Nanobody design against a Nitrobacteraceae transcriptional regulator

The target is a transcriptional regulator from Nitrobacteraceae, or possibly one domain of it. The site considered here is a surface of helices and adjoining loops that mixes hydrophobic and charged side chains.

Target sequence: MVMDGKKPNIIERAIELAGGSEAALARATGLSQPLIHKAKNSGRAGPRLALAIHHFSNGKIPASEIRPDLWRRPQDVPPPAKQPEVAA

Starting nanobody (VHH): EVQLVESGGGLVQPGGSLRLSCTASGMTISDKTVGWYRQAPGNQRELAATILPAGGPNYADSVKGRFTISRDKNTVYLQMNSLKPEDTAVYYCHLVYFNSGGGIERYWGQGTQVTVSS

This is the structural model for those sequences.
Amino acid sequence: MVMDGKKPNIIERAIELAGGSEAALARATGLSQPLIHKAKNSGRAGPRLALAIHHFSNGKIPASEIRPDLWRRPQDVPPPAKQPEVAA
Amino acid sequence: EVQLVESGGGLVQPGGSLRLSCTASGMTISDKTVGWYRQAPGNQRELAATILPAGGPNYADSVKGRFTISRDKNTVYLQMNSLKPEDTAVYYCHLVYFNSGGGIERYWGQGTQVTVSS
Repeated sequence: MVMDGKKPNIIERAIELAGGSEAALARATGLSQPLIHKAKNSGRAGPRLALAIHHFSNGKIPASEIRPDLWRRPQDVPPPAKQPEVAA
Repeated sequence: EVQLVESGGGLVQPGGSLRLSCTASGMTISDKTVGWYRQAPGNQRELAATILPAGGPNYADSVKGRFTISRDKNTVYLQMNSLKPEDTAVYYCHLVYFNSGGGIERYWGQGTQVTVSS
């Protein structure tokens, strides 16, 4: 459910996909709730949060949409350490 | 249209086990967020367990070590062991994903009662 009178930012979309609360996103990303809260309010994320969102969402919320200054395309986002890498 | 069909609830003694199932009709859920929420009388609905599109499952602290969430192609399961009276609640299956237009789709099951009592 989108919030009334306000378009959800990309961090709010990540919160919904993770389970609907800042605590859920914190658990999904391994990052602190205060950091999640700040990101929710600003609609922006640092590189670590952007990567974590990309990875837990399996690219459905790509880091390239969160930080287009760092990754131009979804395929430019590095894989998580324990998942298969794309060769090229 | 997605429908979620839950089963497996019932009455069990403390220390017992139950296995909940939730089948998503006409949809593969292996790449989506699925999970279980519960609501005891007089309380808000709370997360019990979820599986995300990628990464491991997540549990509420109150159920860690006792509940195990898993899924196959179109069904999500909740294995509940060492049940306590405090686990008494209606358990709801939950599905969240982005549709092709980027909108969020959310679906809830109708709920299945779990009662843990002597």

All structures and binding effects below are computed, and confirming them would take experiments. Residues are numbered sequentially along each chain, not by an antibody scheme. Each mutant is made from and compared with the parent, the best design at that point. The first parent is the starting nanobody, which has no reliably predicted position on the target.

Mutant 1. Once F98W is made, the binder is predicted to grip the target more loosely than the parent does. The replacement enlarges an aromatic side chain in CDR3. Neither version is placed with confidence, so no contacts explain the decline, and Phe98 stays.

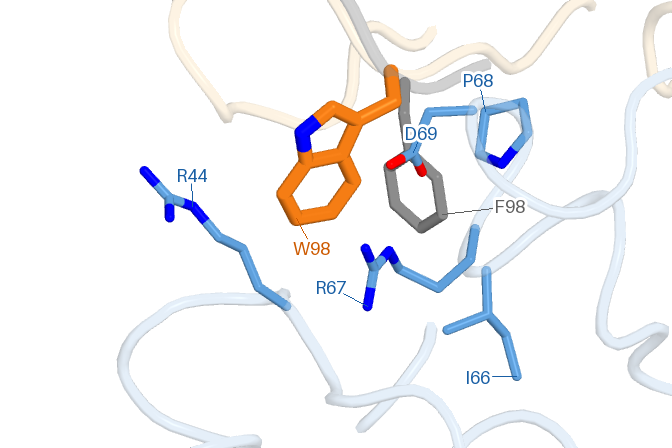
F98W near target Arg44, Ile66, Arg67 and Asp69, with the parent laid onto the mutant's pose, the old side chain gray, the new one orange and target residues blue. Here and below, any dashes link polar atoms that lie close in one sampled model; the description keeps to bonds found in a majority of the models.

Mutant 2. The Y97R+F98T+R106P change is expected to hurt binding. It removes two aromatic rings from CDR3 and adds a proline, which restricts the backbone. The binding position remains uncertain, and no single replacement can be blamed. All three are dropped.

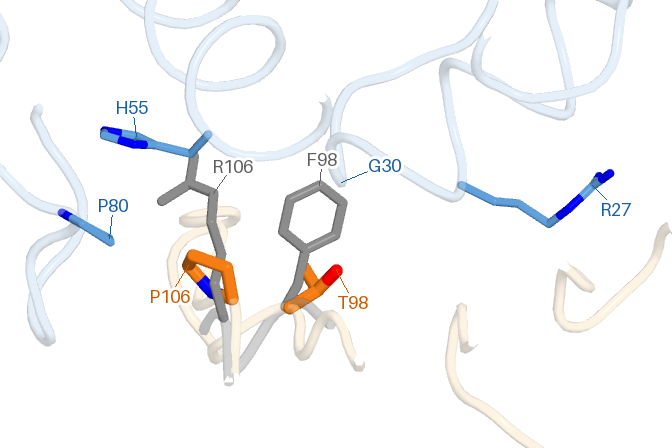
F98T and R106P near target Arg27, Gly30, His55 and Pro80, with the parent laid onto the mutant's pose.

Mutant 3. If the binder is given P53W, it is predicted to bind worse. A compact, rigid proline in CDR2 becomes a bulky aromatic residue. Without a dependable complex for either version the cause is unknown, and Pro53 is kept.

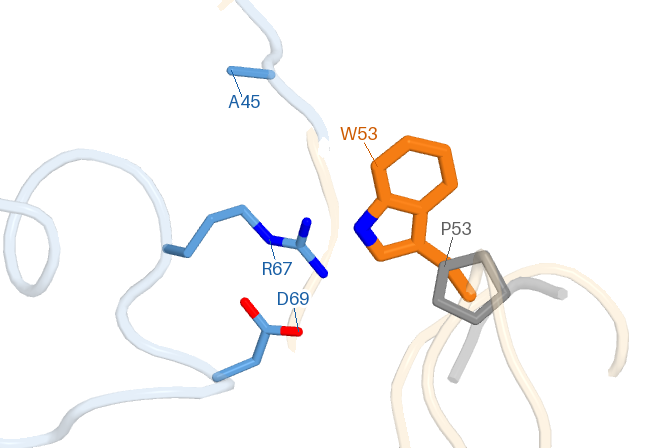
P53W near target Ala45, Arg67 and Asp69, with the parent laid onto the mutant's pose.

Mutant 4. R106K gives what is predicted to be a better binder than the parent. With Arg106 in CDR3 the nanobody has no settled placement, whereas with Lys106 it docks and forms a salt bridge to Glu16, on a target helix. Both side chains are positive, so charge alone cannot explain the gain; the smaller tip of lysine may fit more easily. R106K is carried forward.

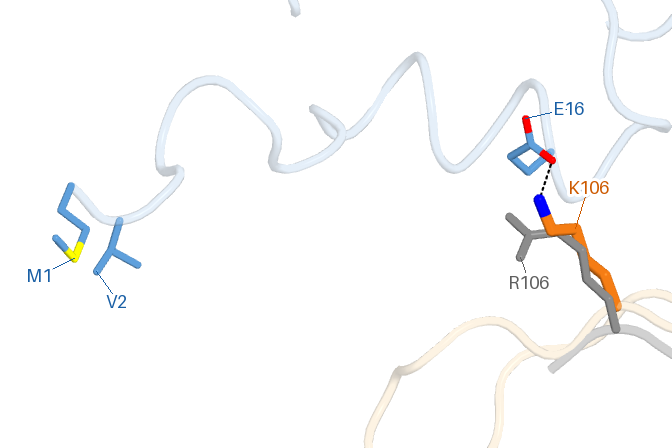
R106K with target Met1, Val2 and Glu16.

Mutant 5. Once G102T is made, the modelled grip is far looser than the parent's. The backbone of Gly102 in CDR3 hydrogen-bonds to target Arg13, and with threonine the complex becomes uncertain. In this parent, that bond may depend on a loop shape that glycine adopts more readily. The replacement is not kept.

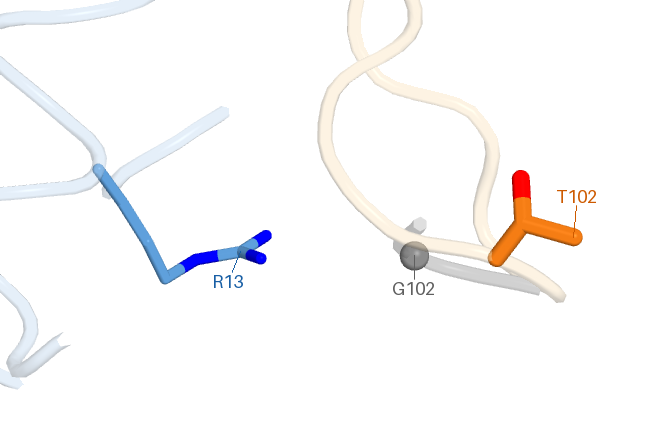
G102T beside target Arg13, with the mutant laid onto the parent's pose.

Mutant 6. The T33N+L52F+G102D change is predicted to hurt binding severely. In the parent, Thr33 of CDR1 rests against target Leu17 and hydrogen-bonds to its backbone, Leu52 of CDR2 nestles among target Ala18, Ala28 and Phe56, and Gly102 bonds to target Arg13. The mutant cannot be placed reliably. Three contact points change at once, so any of them could be responsible, and the parent stands.

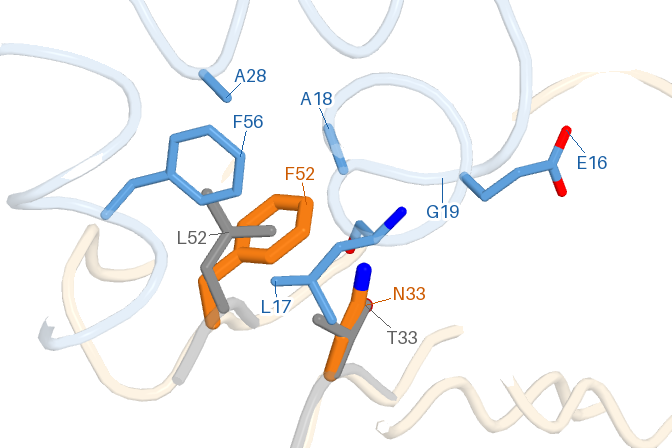
L52F and T33N near target Leu17, Ala18, Ala28 and Phe56, with the mutant laid onto the parent's pose.

Mutant 7. Given F98L, the binder is expected to bind better. Phe98 lies against target Arg13, Leu17 and Ile61, while Leu98 contacts target Lys60 and Ile61, and the bond from binder Gly102 to target Arg13 disappears. Since tryptophan fares worse than phenylalanine, albeit in an earlier parent, a smaller hydrophobic side chain may suit this spot beside the target loop. F98L is carried forward.

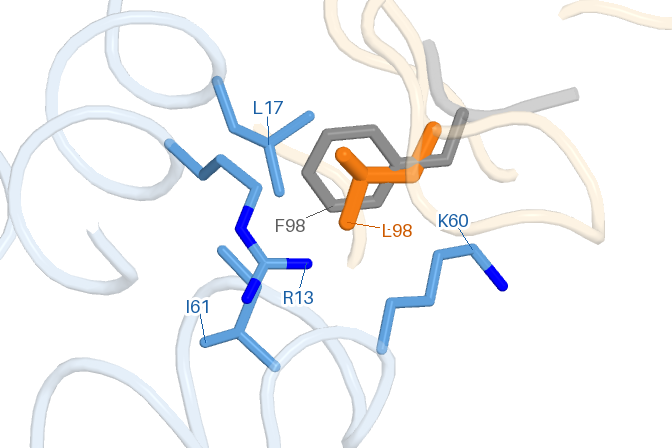
F98L with target Arg13, Leu17, Lys60 and Ile61.

Mutant 8. E105P yields a far poorer predicted binder than the parent. Glu105 in CDR3 makes no lasting contact with the target, yet proline here leaves the docking unresolved. Lost side-chain contacts do not explain this. Proline may distort the backbone next to binder Lys106 and its salt bridge. Glu105 stays.

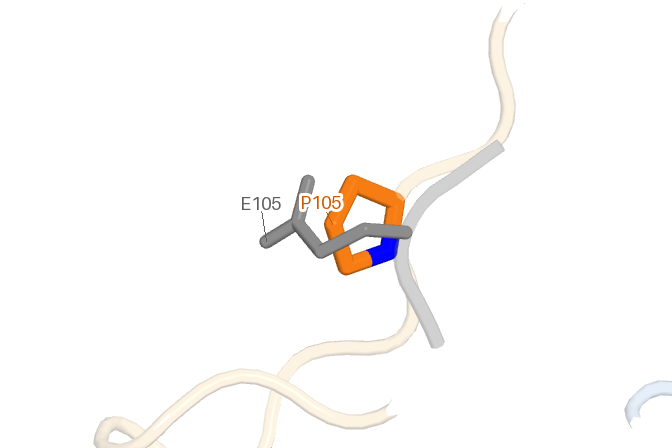
E105P, with the mutant laid onto the parent's pose and no target residue close enough to draw.

Mutant 9. Once Y97F is made, the binder is predicted to hold the target about as tightly as the parent does. Either ring at this CDR3 position only grazes target Leu17, which suggests that the tyrosine hydroxyl adds little to the interface. The parent keeps Tyr97.

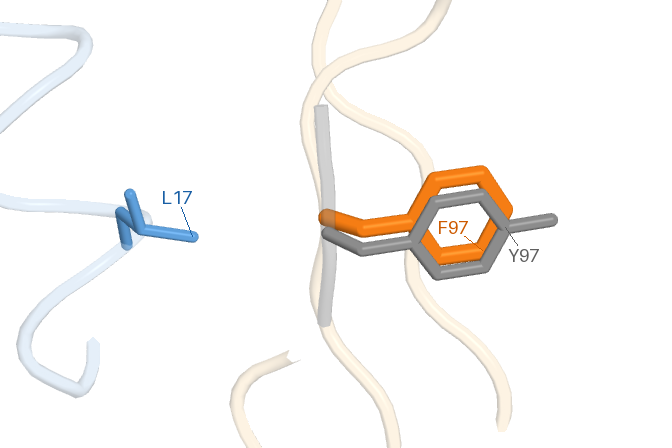
Y97F beside target Leu17.

Mutant 10. The T33I change sharply weakens computed binding. Thr33 both touches target Leu17 and hydrogen-bonds to its backbone, while the isoleucine mutant has no trustworthy placement. Isoleucine keeps the branched shape but is larger and has no hydroxyl, so the lost bond, the added bulk or both may be the cause. It is dropped.

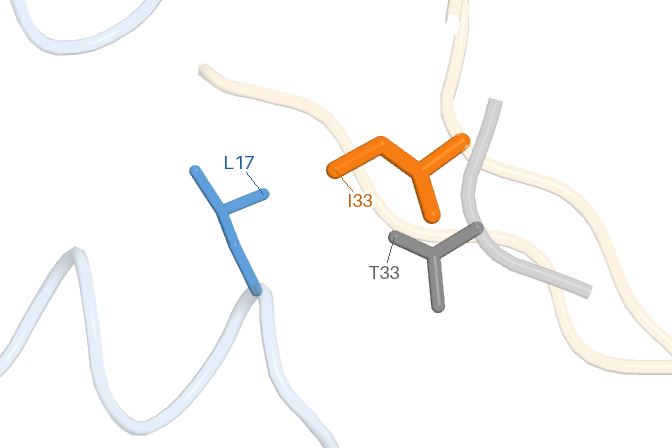
T33I beside target Leu17.

Mutant 11. If the binder is given T28S+T33S+G102T, it is predicted to bind better. Position 28 in CDR1 has no stable target contact before or after. Ser33 retains a hydroxyl and preserves both interactions with target Leu17. Thr102 packs against target Arg13, which Gly102 only brushes in this parent. Elsewhere, binder Asp31 gains packing against target Lys60, and binder Asn58 gains hydrogen bonds to the backbones of target Ala18 and Ala24. No one replacement can take the credit. G102T alone is strongly unfavorable in mutant 5, so its effect seems to depend on context, perhaps because the glycine's backbone bond is already gone after F98L. All three are carried forward.

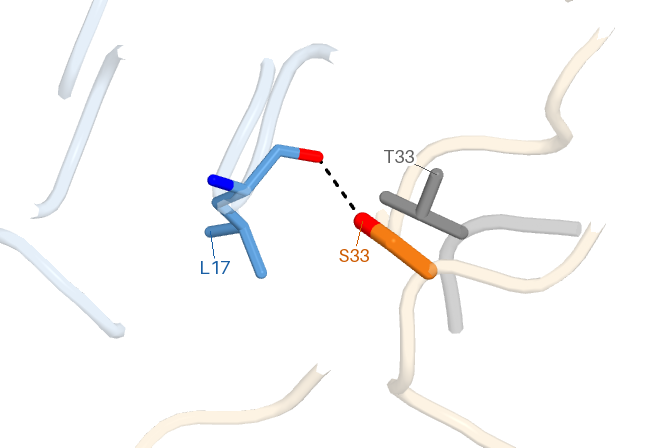
T33S beside target Leu17.

Mutant 12. With V96L, the design is expected to be a far poorer binder than the parent. Val96 of CDR3 sits against target Leu17, and with leucine no convincing complex emerges. Both residues are hydrophobic, so the likely problem is shape: the longer side chain may crowd a close fit. Val96 stays.

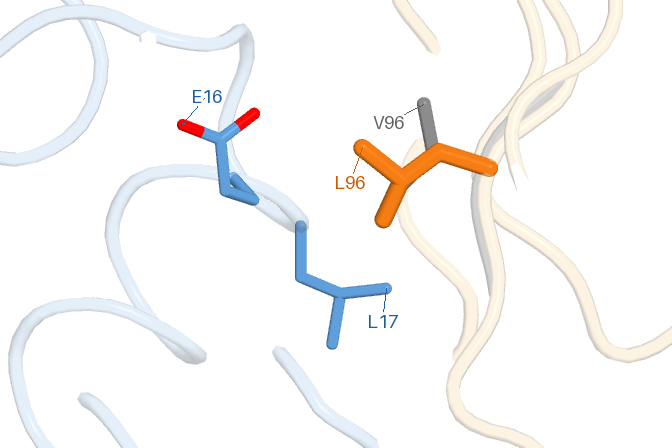
V96L near target Glu16 and Leu17, with the mutant laid onto the parent's pose.

Mutant 13. Once N58D is made in the binder, its predicted grip is far looser. This CDR2 asparagine hydrogen-bonds to target Arg27 and to the backbones of target Ala18 and Ala24. Aspartate could in principle pair with the arginine, yet the mutant loses its defined position. A plausible reason is that aspartate cannot donate hydrogen bonds to backbone carbonyls as an amide does. Asparagine is kept.

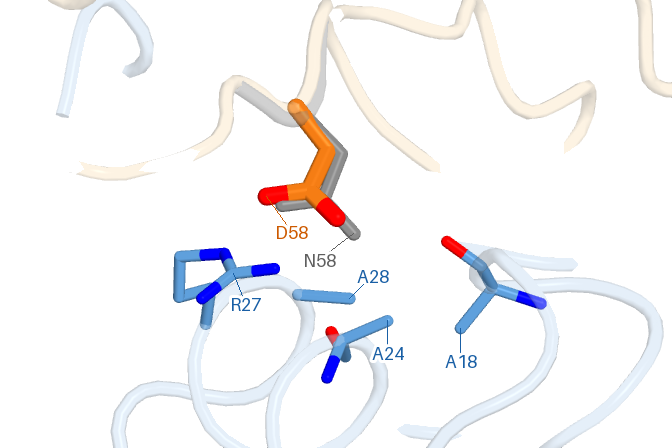
Binder N58D near target Ala18, Ala24, Arg27 and Ala28, with the mutant laid onto the parent's pose.

Mutant 14. The Y59D change is predicted to help binding. This CDR2 position bonds to target Arg27 through its backbone, with either side chain. Meanwhile target Lys60 loses a salt bridge with binder Asp31 and its packing with binder Leu98. The contacts therefore do not explain the gain, although a negative charge in the neighborhood of Arg27 might contribute. Y59D is carried forward.

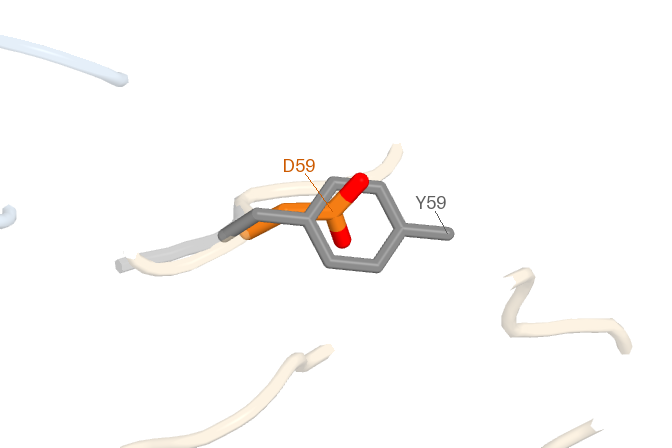
Y59D, with no target residue close enough to draw.

Mutant 15. Given S33F+L52T+Y97H, the binder is expected to bind far worse. It gives up the Ser33 hydroxyl at target Leu17, puts a shorter, more polar residue where Leu52 meets target Ala18, Ala28 and Phe56, and alters the marginal contact of Tyr97 with target Leu17. Its placement becomes unreliable. The first two replacements are the likelier causes, but neither is tested alone, and the set is dropped.

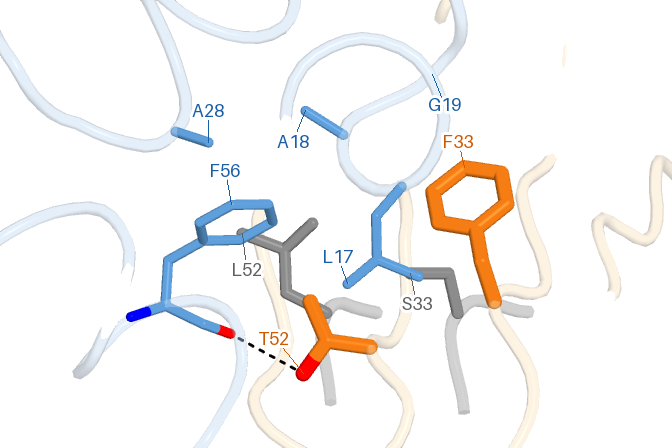
L52T and S33F with target Leu17, Ala18, Gly19, Ala28 and Phe56.

Mutant 16. D31W makes for a far poorer modelled binder than the parent. Asp31 in CDR1 hydrogen-bonds to the target's Asn58 and lies against target Lys60, whereas the tryptophan mutant has no clear binding position. A large ring probably fits badly against this polar loop. Asp31 stays.

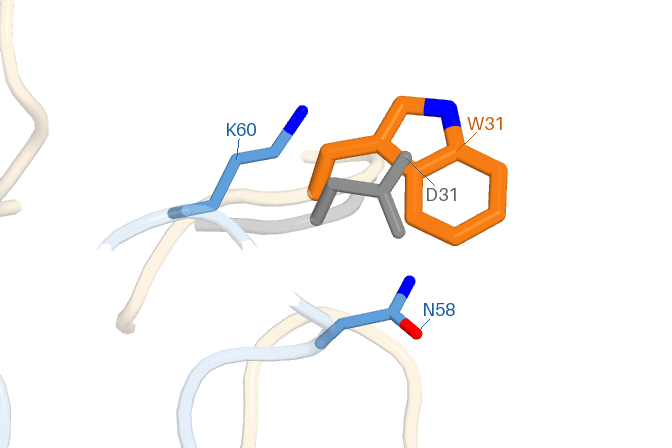
D31W near target Asn58 and Lys60, with the mutant laid onto the parent's pose.

The best design overall is mutant 14, which carries T28S+T33S+Y59D+F98L+G102T+R106K. It is predicted to bind far better than the starting nanobody, and its interface is modelled with confidence.

Final sequence: EVQLVESGGGLVQPGGSLRLSCTASGMSISDKSVGWYRQAPGNQRELAATILPAGGPNDADSVKGRFTISRDKNTVYLQMNSLKPEDTAVYYCHLVYLNSGTGIEKYWGQGTQVTVSS

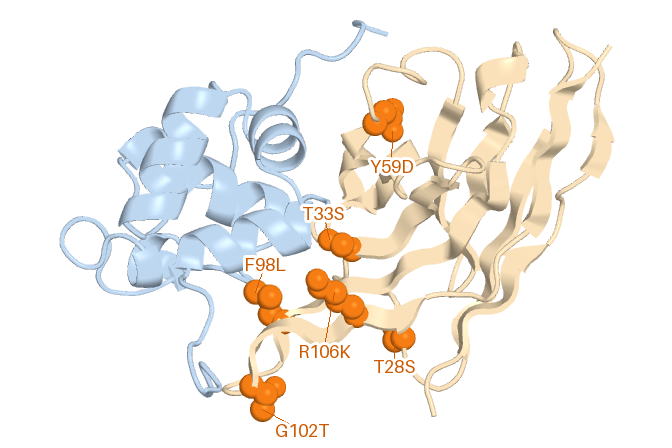
The whole final complex, with the target pale blue, the binder pale orange and side chains that differ from the start as orange spheres.

The predictions favor a binder that covers the hydrophobic patch around target Leu17, Ala18, Ala28 and Phe56 with modestly sized nonpolar side chains. Binder Val96 meets Leu17, Leu52 covers the two alanines and Phe56, and Pro53 and Ala54 also lie against Phe56, with Ala54 adding a backbone-to-backbone hydrogen bond. Alongside them, binder Leu98 contacts target Arg13 and Ile61, and binder Ile104 contacts target Pro8, Arg13 and Glu16.

Around that patch, the predictions favor polar groups that reach the target's backbone: a small hydroxyl residue at binder position 33 for Leu17, and asparagine at 58 for Ala18 and Ala24. Framework Tyr37 adds a similar bond to target Gly19, though it is not varied here. The preferred charged residues are lysine at 106 opposite target Glu16, aspartate at 31 beside target Asn58 and Lys60, and aspartate at 59, whose advantage is unexplained.

The predictions argue against added bulk at binder positions 31, 33, 96 and 98, a carboxylate at 58, and proline at 105. Threonine at 102 is favored only in combination with other replacements, so it needs checking again in any new background.